Researcher: The site on this thioredoxin-dependent peroxiredoxin from Clostridia mixes exposed hydrophobic side chains with lysines and an arginine. How does a minibinder cover the greasy parts while satisfying the charges?

The target sequence is MIETGKKLPDFELLDDAGNTVTSEDLRGHKSILYFYPKDNTPGCTNEAVSFENAREELEKEGYQIIGVSKDSVDSHKRFKEKYLLNFTLLSDPELQLIKAMGVWVEKKMFGKKYFGVARTTFLIDENLKIDKVYPNVKPAGHGEEILKGIRSQQ

The starting binder is DEEDFEDLDWDELEDIYFVLEHPEDYSAEELAELMRMVRRVLDKLFRKLMKIIEEGGDSEEVKMTIRIFIEAIRFYRRVYEAAYRLYLRRLRR

Computed backbone of the complex, before any changes:
């Protein structure tokens, strides 16, 4: 997992509308970059809606929200429409950013090993530096957790 | 001792879909255990949904919460049904 103080790795991904987003597009903005396993699963849905519930207050604190998973552009588009999400989702099917951030990890179900996304949230400053890492995120209420954390640092 | 799922957050069974994507990797016993886990999650979700409907009012936030619970219940019911079909196939072998 990439550590606090490191520079955000270079990336180029498509967003939910099919537009190209690069790491340099984040420069000059504070960002919440969160990684989740899969669209439309119960936990990922709760997490996304929790961010949407906190979105306007997070924006008042100067943060934009960006979600990342390996799902397709079309999956992200439908996910946003279904749950009325108004923040960017990036499609990373080739695991470009997911691996670069160190969140593609070995997992275990019934003693059997597989790889998946570790639910992780990064706060990125205006200079593309990782300011804070939230590992092992529990999805319920996570958007509120981030908002409280940002406000307590002020 | 409480049920095995007492401490599980229903949100944290997300990777359960890997079982359905790799069905040949799981025995009848593992599929039966999966069904028991999913059933306990469904019971908890249903109780929470009923409480929200009874107490929550009619705000748009409450309506979205209800939708989330309904979709979670549908998700785990599909998992249960798929696991049950695979379980039956394993018993025939």
């Amino acid at each position: 997992m990439i550590e606090t103080g490191k520079k955000l790795p270079d990336f180029e991904l498509l967003d939910d509308a099919g537009n190209t987003v690069t790491s340099e597009d984040l420069r000059g903005h504070k960002s919440i970059l969160y990684f989740y396993p899969k669209d439309n699963t119960p936990g990922c849905t709760n997490e996304a809606v929790s961010f949407e519930n906190a979105r306007e207050e997070l924006e008042k604190e100067g943060y934009q929200i960006i979600g990342v998973s390996k799902d397709s552009v079309d999956s992200h588009k439908r996910f946003k429409e279904k749950y009325l999400l108004n923040f960017t989702l990036l499609s990373d099917p080739e695991l470009q950013l997911i691996k670069a951030m160190g969140v593609w990890v070995e997992k275990k179900m019934f003693g059997k090993k597989y790889f998946g996304v570790a639910r992780t949230t990064f706060l990125i400053d205006e200079n593309l530096k990782i300011d804070k890492v939230y590992p092992n995120v529990k999805p319920a209420g996570h958007g509120e957790e981030i908002l409280k954390g940002i406000r307590s640092q002020q | 001792d409480e049920e095995d799922f007492e401490d599980l957050d229903w949100d944290e069974l997300e990777d359960i879909y890997f079982v359905l994507e790799h069905p040949e990797d799981y025995s009848a016993e593992e599929l039966a255990e999966l069904m028991r886990m999913v059933r306990r999650v469904l019971d908890k979700l249903f109780r929470k949904l009923m409480k929200i409907i009874e107490e929550g009012g009619d705000s748009e936030e409450v309506k979205m919460t209800i939708r989330i619970f309904i979709e979670a219940i549908r998700f785990y019911r599909r998992v249960y049904e798929a696991a049950y079909r695979l379980y039956l196939r394993r018993l025939r072998r």

Modeller: Every structure and effect here is a prediction, with no binding measurement behind it. Changed residues belong to the binder, and their contact partners to the target. Each mutant is compared with its parent, the best design so far.

Researcher: Take aspartate 15 to glutamate in helix 2, leucine 34 to threonine in helix 3 and phenylalanine 75 to tyrosine in helix 4. Asp15 touches target Lys107 and Tyr114, Leu34 meets Phe110, and Phe75 lies against Thr41 and Pro42.

Modeller: Predicted affinity increases, and this mutant becomes the parent. Glu15 keeps the Lys107 salt bridge and packs against that lysine, Thr34 only grazes Phe110, and Tyr75 retains both partners. Glutamate's extra length may suit Lys107, but no change is isolated.

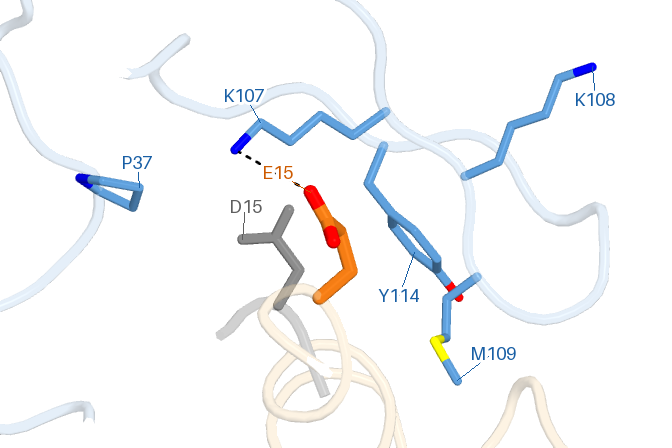
Aspartate 15 to glutamate near target Lys107 and Tyr114, with the old side chain gray, the new orange and the target blue. Each close-up shows one of several predicted models, with close polar atoms joined by dashes; some don't hold up in repeat predictions, and the text doesn't count them.

Researcher: What about tryptophan 10 to tyrosine, phenylalanine 46 to arginine and isoleucine 68 to valine? Trp10, in a loop, touches target Pro42, Gly43, Asn46 and Ala140. Ile68 meets Val49, while Phe46 has no lasting contact.

Modeller: Predicted affinity is essentially unchanged, so the parent stays. Tyr10 covers Pro42, Gly43 and Pro139, and Val68 reaches Thr45 and Val49. The smaller side chains seem adequate in this combination.

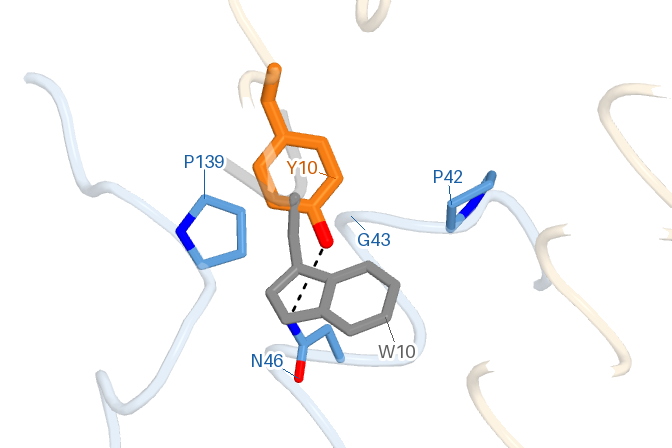
Tryptophan 10 to tyrosine near target Pro42 and Gly43, with the parent overlaid on the new pose.

Researcher: And leucine 8 to tyrosine, glutamate 15 to aspartate and alanine 72 to leucine? Leu8 is off the interface, Glu15 pairs with Lys107, and Ala72 rests on Pro42.

Modeller: This mutant is predicted to bind much more weakly. Asp15 regains Tyr114 and Leu72 adds Thr45, but binder Trp10 loses its packing on Asn46. The bulkier leucine may crowd the Pro42 region.

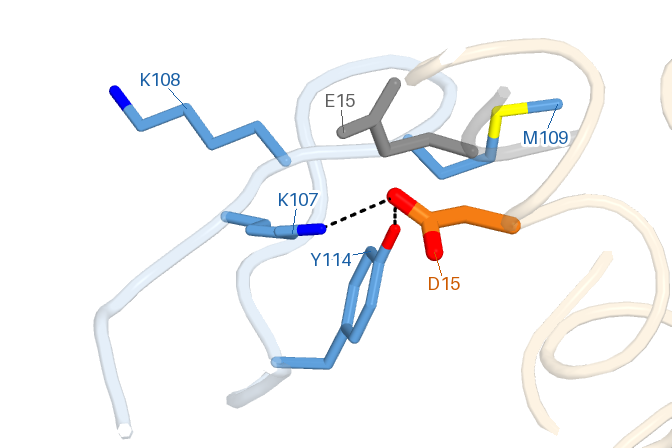
Glutamate 15 to aspartate beside target Lys107 and Tyr114.

Researcher: Consider isoleucine 16 to leucine, histidine 22 to valine and aspartate 25 to valine. Ile16 touches Met109. In the loop after helix 2, His22 and Asp25 contact Tyr114, and Asp25 also meets Lys112.

Modeller: Predicted affinity decreases. Leu16 keeps Met109 and Val25 keeps Lys112, but neither valine engages Tyr114. That tyrosine probably favors partners offering a ring or a hydrogen bond.

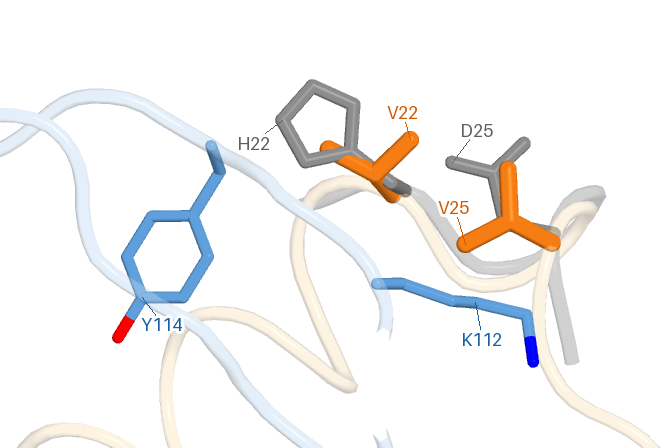
Histidine 22 and aspartate 25, each changed to valine, near target Lys112 and Tyr114.

Researcher: How about glutamate 6 to lysine, aspartate 43 to arginine and arginine 67 to leucine? Only Arg67, in helix 4, reaches the target, brushing Lys82.

Modeller: The mutant is predicted to bind more tightly and becomes the parent. Leu67 packs against Tyr83, and binder Trp10 gains a hydrogen bond to Asn46. Replacing a positive charge beside a lysine with hydrophobic packing plausibly helps, though Lys6 and Arg43 could contribute indirectly.

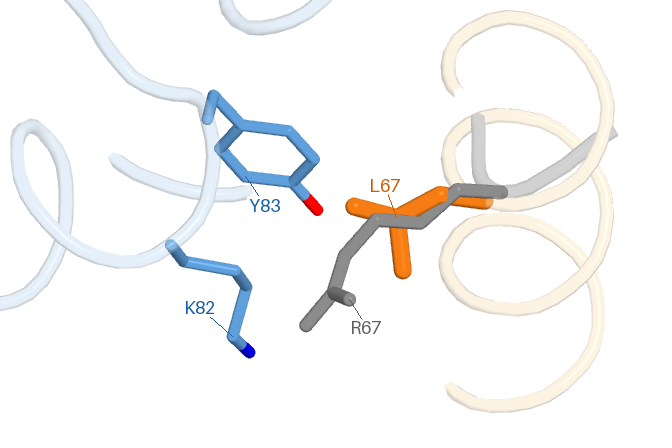
Arginine 67 to leucine beside target Lys82 and Tyr83.

Researcher: Next come tryptophan 10 to phenylalanine, aspartate 11 to leucine and glutamate 71 to valine. Trp10 holds Pro42, Gly43 and Asn46; Asp11 touches Lys138 and Pro139; Glu71 meets Lys82 and Tyr83.

Modeller: Predicted affinity decreases sharply. The binder docks differently, with Phe10 near Met109, Leu11 on Pro37 and Lys38, and Val71 on Phe110. The lost salt bridges to Lys138 and Lys82 may have helped orient it.

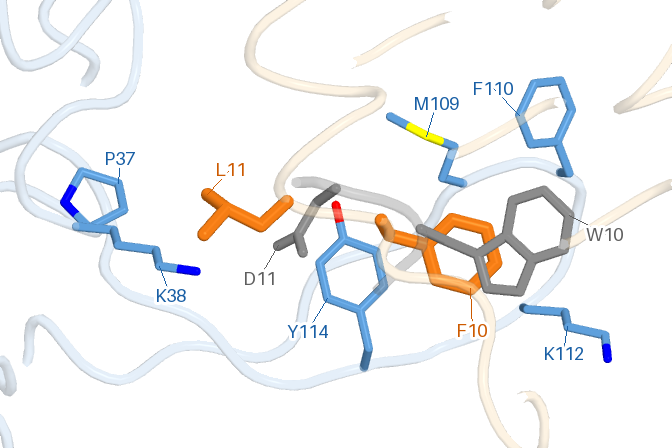
Tryptophan 10 to phenylalanine and aspartate 11 to leucine near target Met109 and Pro37, with the parent overlaid on the new pose.

Researcher: What of tryptophan 10 to tyrosine, tyrosine 17 to alanine and valine 41 to alanine? Of these, only Trp10 has steady contacts, around Pro42.

Modeller: Much weaker binding is predicted, in another pose that puts Tyr10 against Met109 and Tyr114. Since Tyr10 is tolerated in the earlier combination, the alanines may be undermining the binder's own packing.

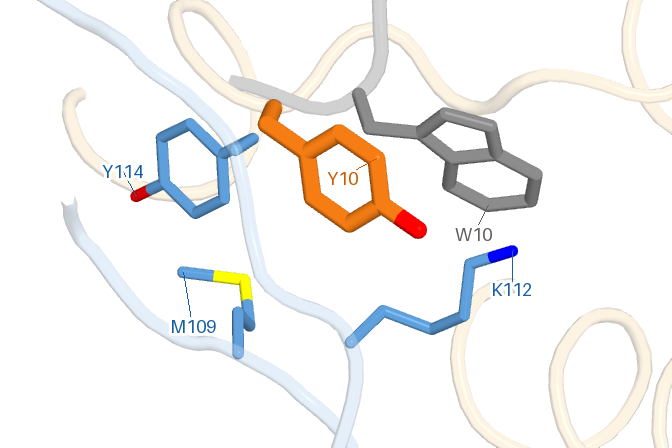
Tryptophan 10 to tyrosine near target Met109 and Tyr114, with the parent overlaid on the new pose.

Researcher: Suppose tryptophan 10 to tyrosine comes with glutamate 14 to aspartate and glutamate 61 to lysine. Trp10 sits by Pro42, Glu14 in helix 2 touches Pro37 and pairs with Arg119, and Glu61 has no partner.

Modeller: This one is predicted to bind more weakly. Asp14 keeps Arg119 and hydrogen-bonds to Thr41 and the Gly43 backbone, but Tyr10 loses touch, as does binder His22 with Tyr114. The shorter acid may pull the helix out of position.

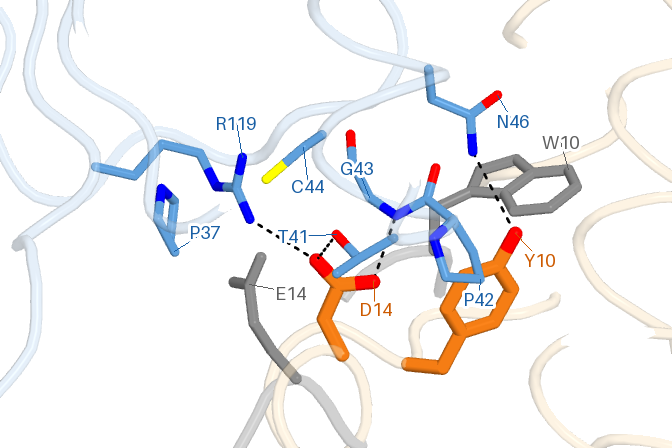
Glutamate 14 to aspartate and tryptophan 10 to tyrosine near target Thr41, Gly43 and Arg119.

Researcher: And glutamate 14 to aspartate, isoleucine 16 to phenylalanine and glutamate 61 to lysine? Glu14 holds Pro37 and Arg119, Ile16 skims Met109, and Glu61 touches nothing steadily.

Modeller: Predicted affinity decreases here too. Asp14 hydrogen-bonds to Thr41 and the backbone of Gly43 and Cys44, and Phe16 packs on Met109, yet binder Trp10 releases Asn46. The added contacts apparently fail to compensate.

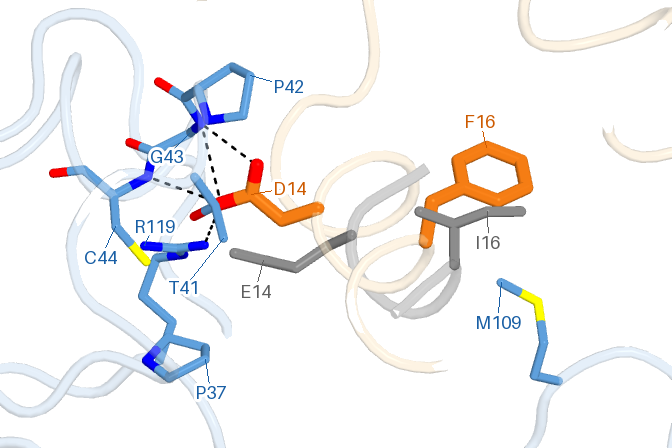
Glutamate 14 to aspartate and isoleucine 16 to phenylalanine near target Cys44, Arg119 and Met109.

Researcher: What if glutamate 14 to aspartate and isoleucine 16 to phenylalanine accompany methionine 64 to isoleucine? Met64, in helix 4, spans target Val49, Tyr83 and Leu84.

Modeller: There is a large decrease in predicted affinity. Asp14 and Phe16 behave as before, while Ile64 misses Tyr83. Flexible methionine may fit this patch better than branched isoleucine, although position 61 also differs between these two mutants.

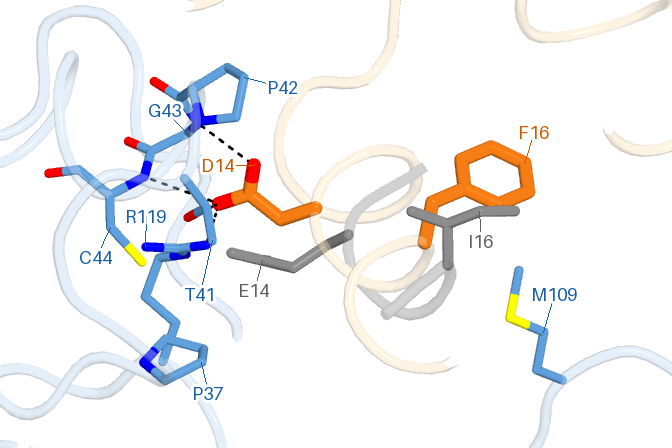
Glutamate 14 to aspartate and isoleucine 16 to phenylalanine beside target Thr41, Arg119 and Met109.

Researcher: Take aspartate 25 to glutamate, glutamate 30 to tyrosine and leucine 67 to tyrosine. Asp25 touches Lys112 and Tyr114, Glu30 in helix 3 meets Phe110 and pairs with Lys112, and Leu67 contacts Tyr83.

Modeller: The mutant is expected to bind far more weakly. The pose shifts, sending Glu25 to Ala140 and Tyr30 to Thr45, with Tyr67 off the target. Losing the Lys112 salt bridge is one possible cause.

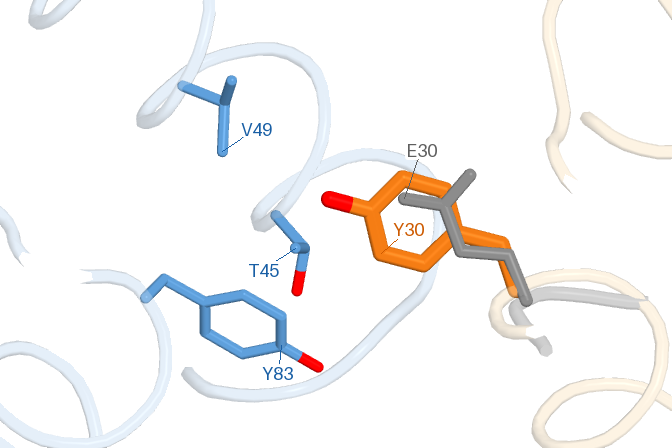
Glutamate 30 to tyrosine near target Thr45 and Val49, with the parent overlaid on the new pose.

Researcher: How about glutamate 30 to glutamine, leucine 67 to valine and tyrosine 75 to glutamate? The old residues contact Phe110 and Lys112, Tyr83, and Thr41 and Pro42, respectively.

Modeller: Predicted affinity decreases steeply. In a different pose, Gln30 meets Pro42 and Asn46, while Val67 and Glu75 lack partners. A charge is probably a poor replacement for a ring covering proline.

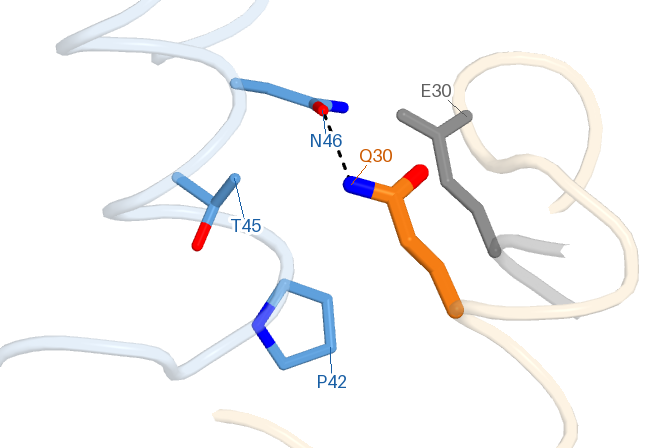
Glutamate 30 to glutamine near target Pro42 and Asn46, with the parent overlaid on the new pose.

Researcher: And glutamate 14 to glutamine, glutamate 33 to serine and methionine 64 to lysine? Glu14 pairs with Arg119, Glu33 rests on Phe110, and Met64 covers the Val49 patch.

Modeller: Binding is predicted to be far weaker, and no reliable arrangement emerges. Neutralizing Arg119's partner and putting a charge on a hydrophobic patch could both hurt.

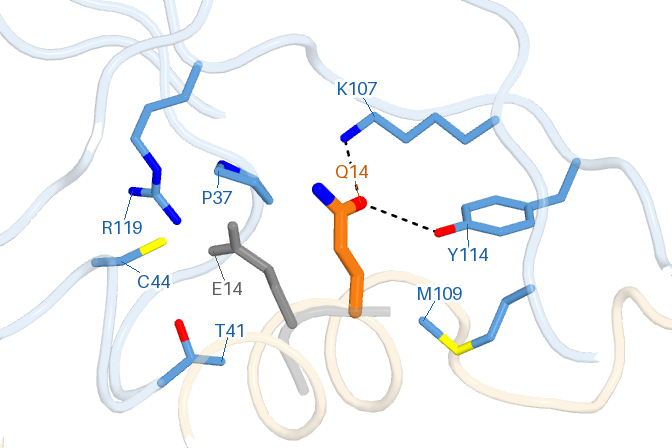
Glutamate 14 to glutamine near target Pro37 and Arg119.

Researcher: Consider aspartate 11 to phenylalanine, glutamate 14 to glutamine and glutamate 30 to tryptophan. These acids pair with Lys138, Arg119 and Lys112, respectively.

Modeller: Predicted affinity decreases greatly, and the binder's placement is too uncertain to assign contacts. Removing these charge pairs together is a likely explanation.

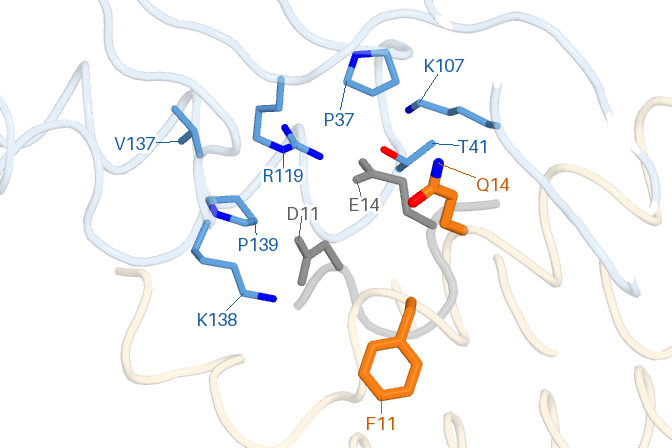
Aspartate 11 to phenylalanine and glutamate 14 to glutamine near target Lys138 and Arg119, with the mutant overlaid on the parent's pose.

Researcher: What about glutamate 15 to glutamine, glutamate 30 to threonine and leucine 67 to asparagine? Their present partners include Lys107, Lys112 and Tyr83, respectively.

Modeller: It is predicted to bind much more weakly. The binder reorients, with Gln15 near Cys44 and Arg119, Thr30 on Pro42, and Asn67 unengaged. Neutral polar groups seem unable to replace the salt bridges and leucine packing.

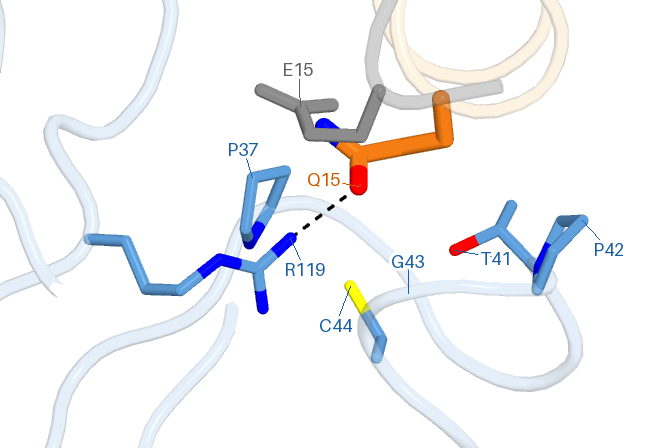
Glutamate 15 to glutamine near target Cys44 and Arg119, with the parent overlaid on the new pose.

Researcher: Which design comes out best?

Modeller: The parent carrying Lys6, Glu15, Thr34, Arg43, Leu67 and Tyr75. It is predicted to bind more tightly than the start, with a confidently modelled interface.

Its sequence is DEEDFKDLDWDELEEIYFVLEHPEDYSAEELAETMRMVRRVLRKLFRKLMKIIEEGGDSEEVKMTILIFIEAIRYYRRVYEAAYRLYLRRLRR

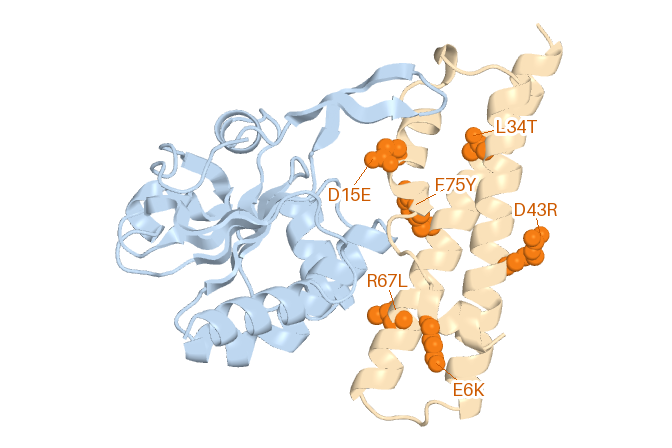
The final complex, with the target pale blue, the binder pale orange and side chains differing from the start as orange spheres.

Researcher: So what does this target want?

Modeller: The predictions favor acids at binder positions 11, 14, 15, 30 and 71, facing target Lys138, Arg119, Lys107, Lys112 and Lys82, with glutamate preferred at 14 and 15. Around target Pro42, they favor binder Trp10, Tyr75 and a small Ala72. Binder Met64 and Leu67 suit the hydrophobic patch at Tyr83, while Phe18, His22, Asp25 and Tyr26 engage the region from Met109 to Tyr114.

Because the changes come in groups, individual preferences remain inferences. The predictions argue against neutralizing the paired acids, putting charges on hydrophobic patches, trimming binder Tyr17 and Val41 together, or assuming that extra hydrogen bonds mean tighter binding.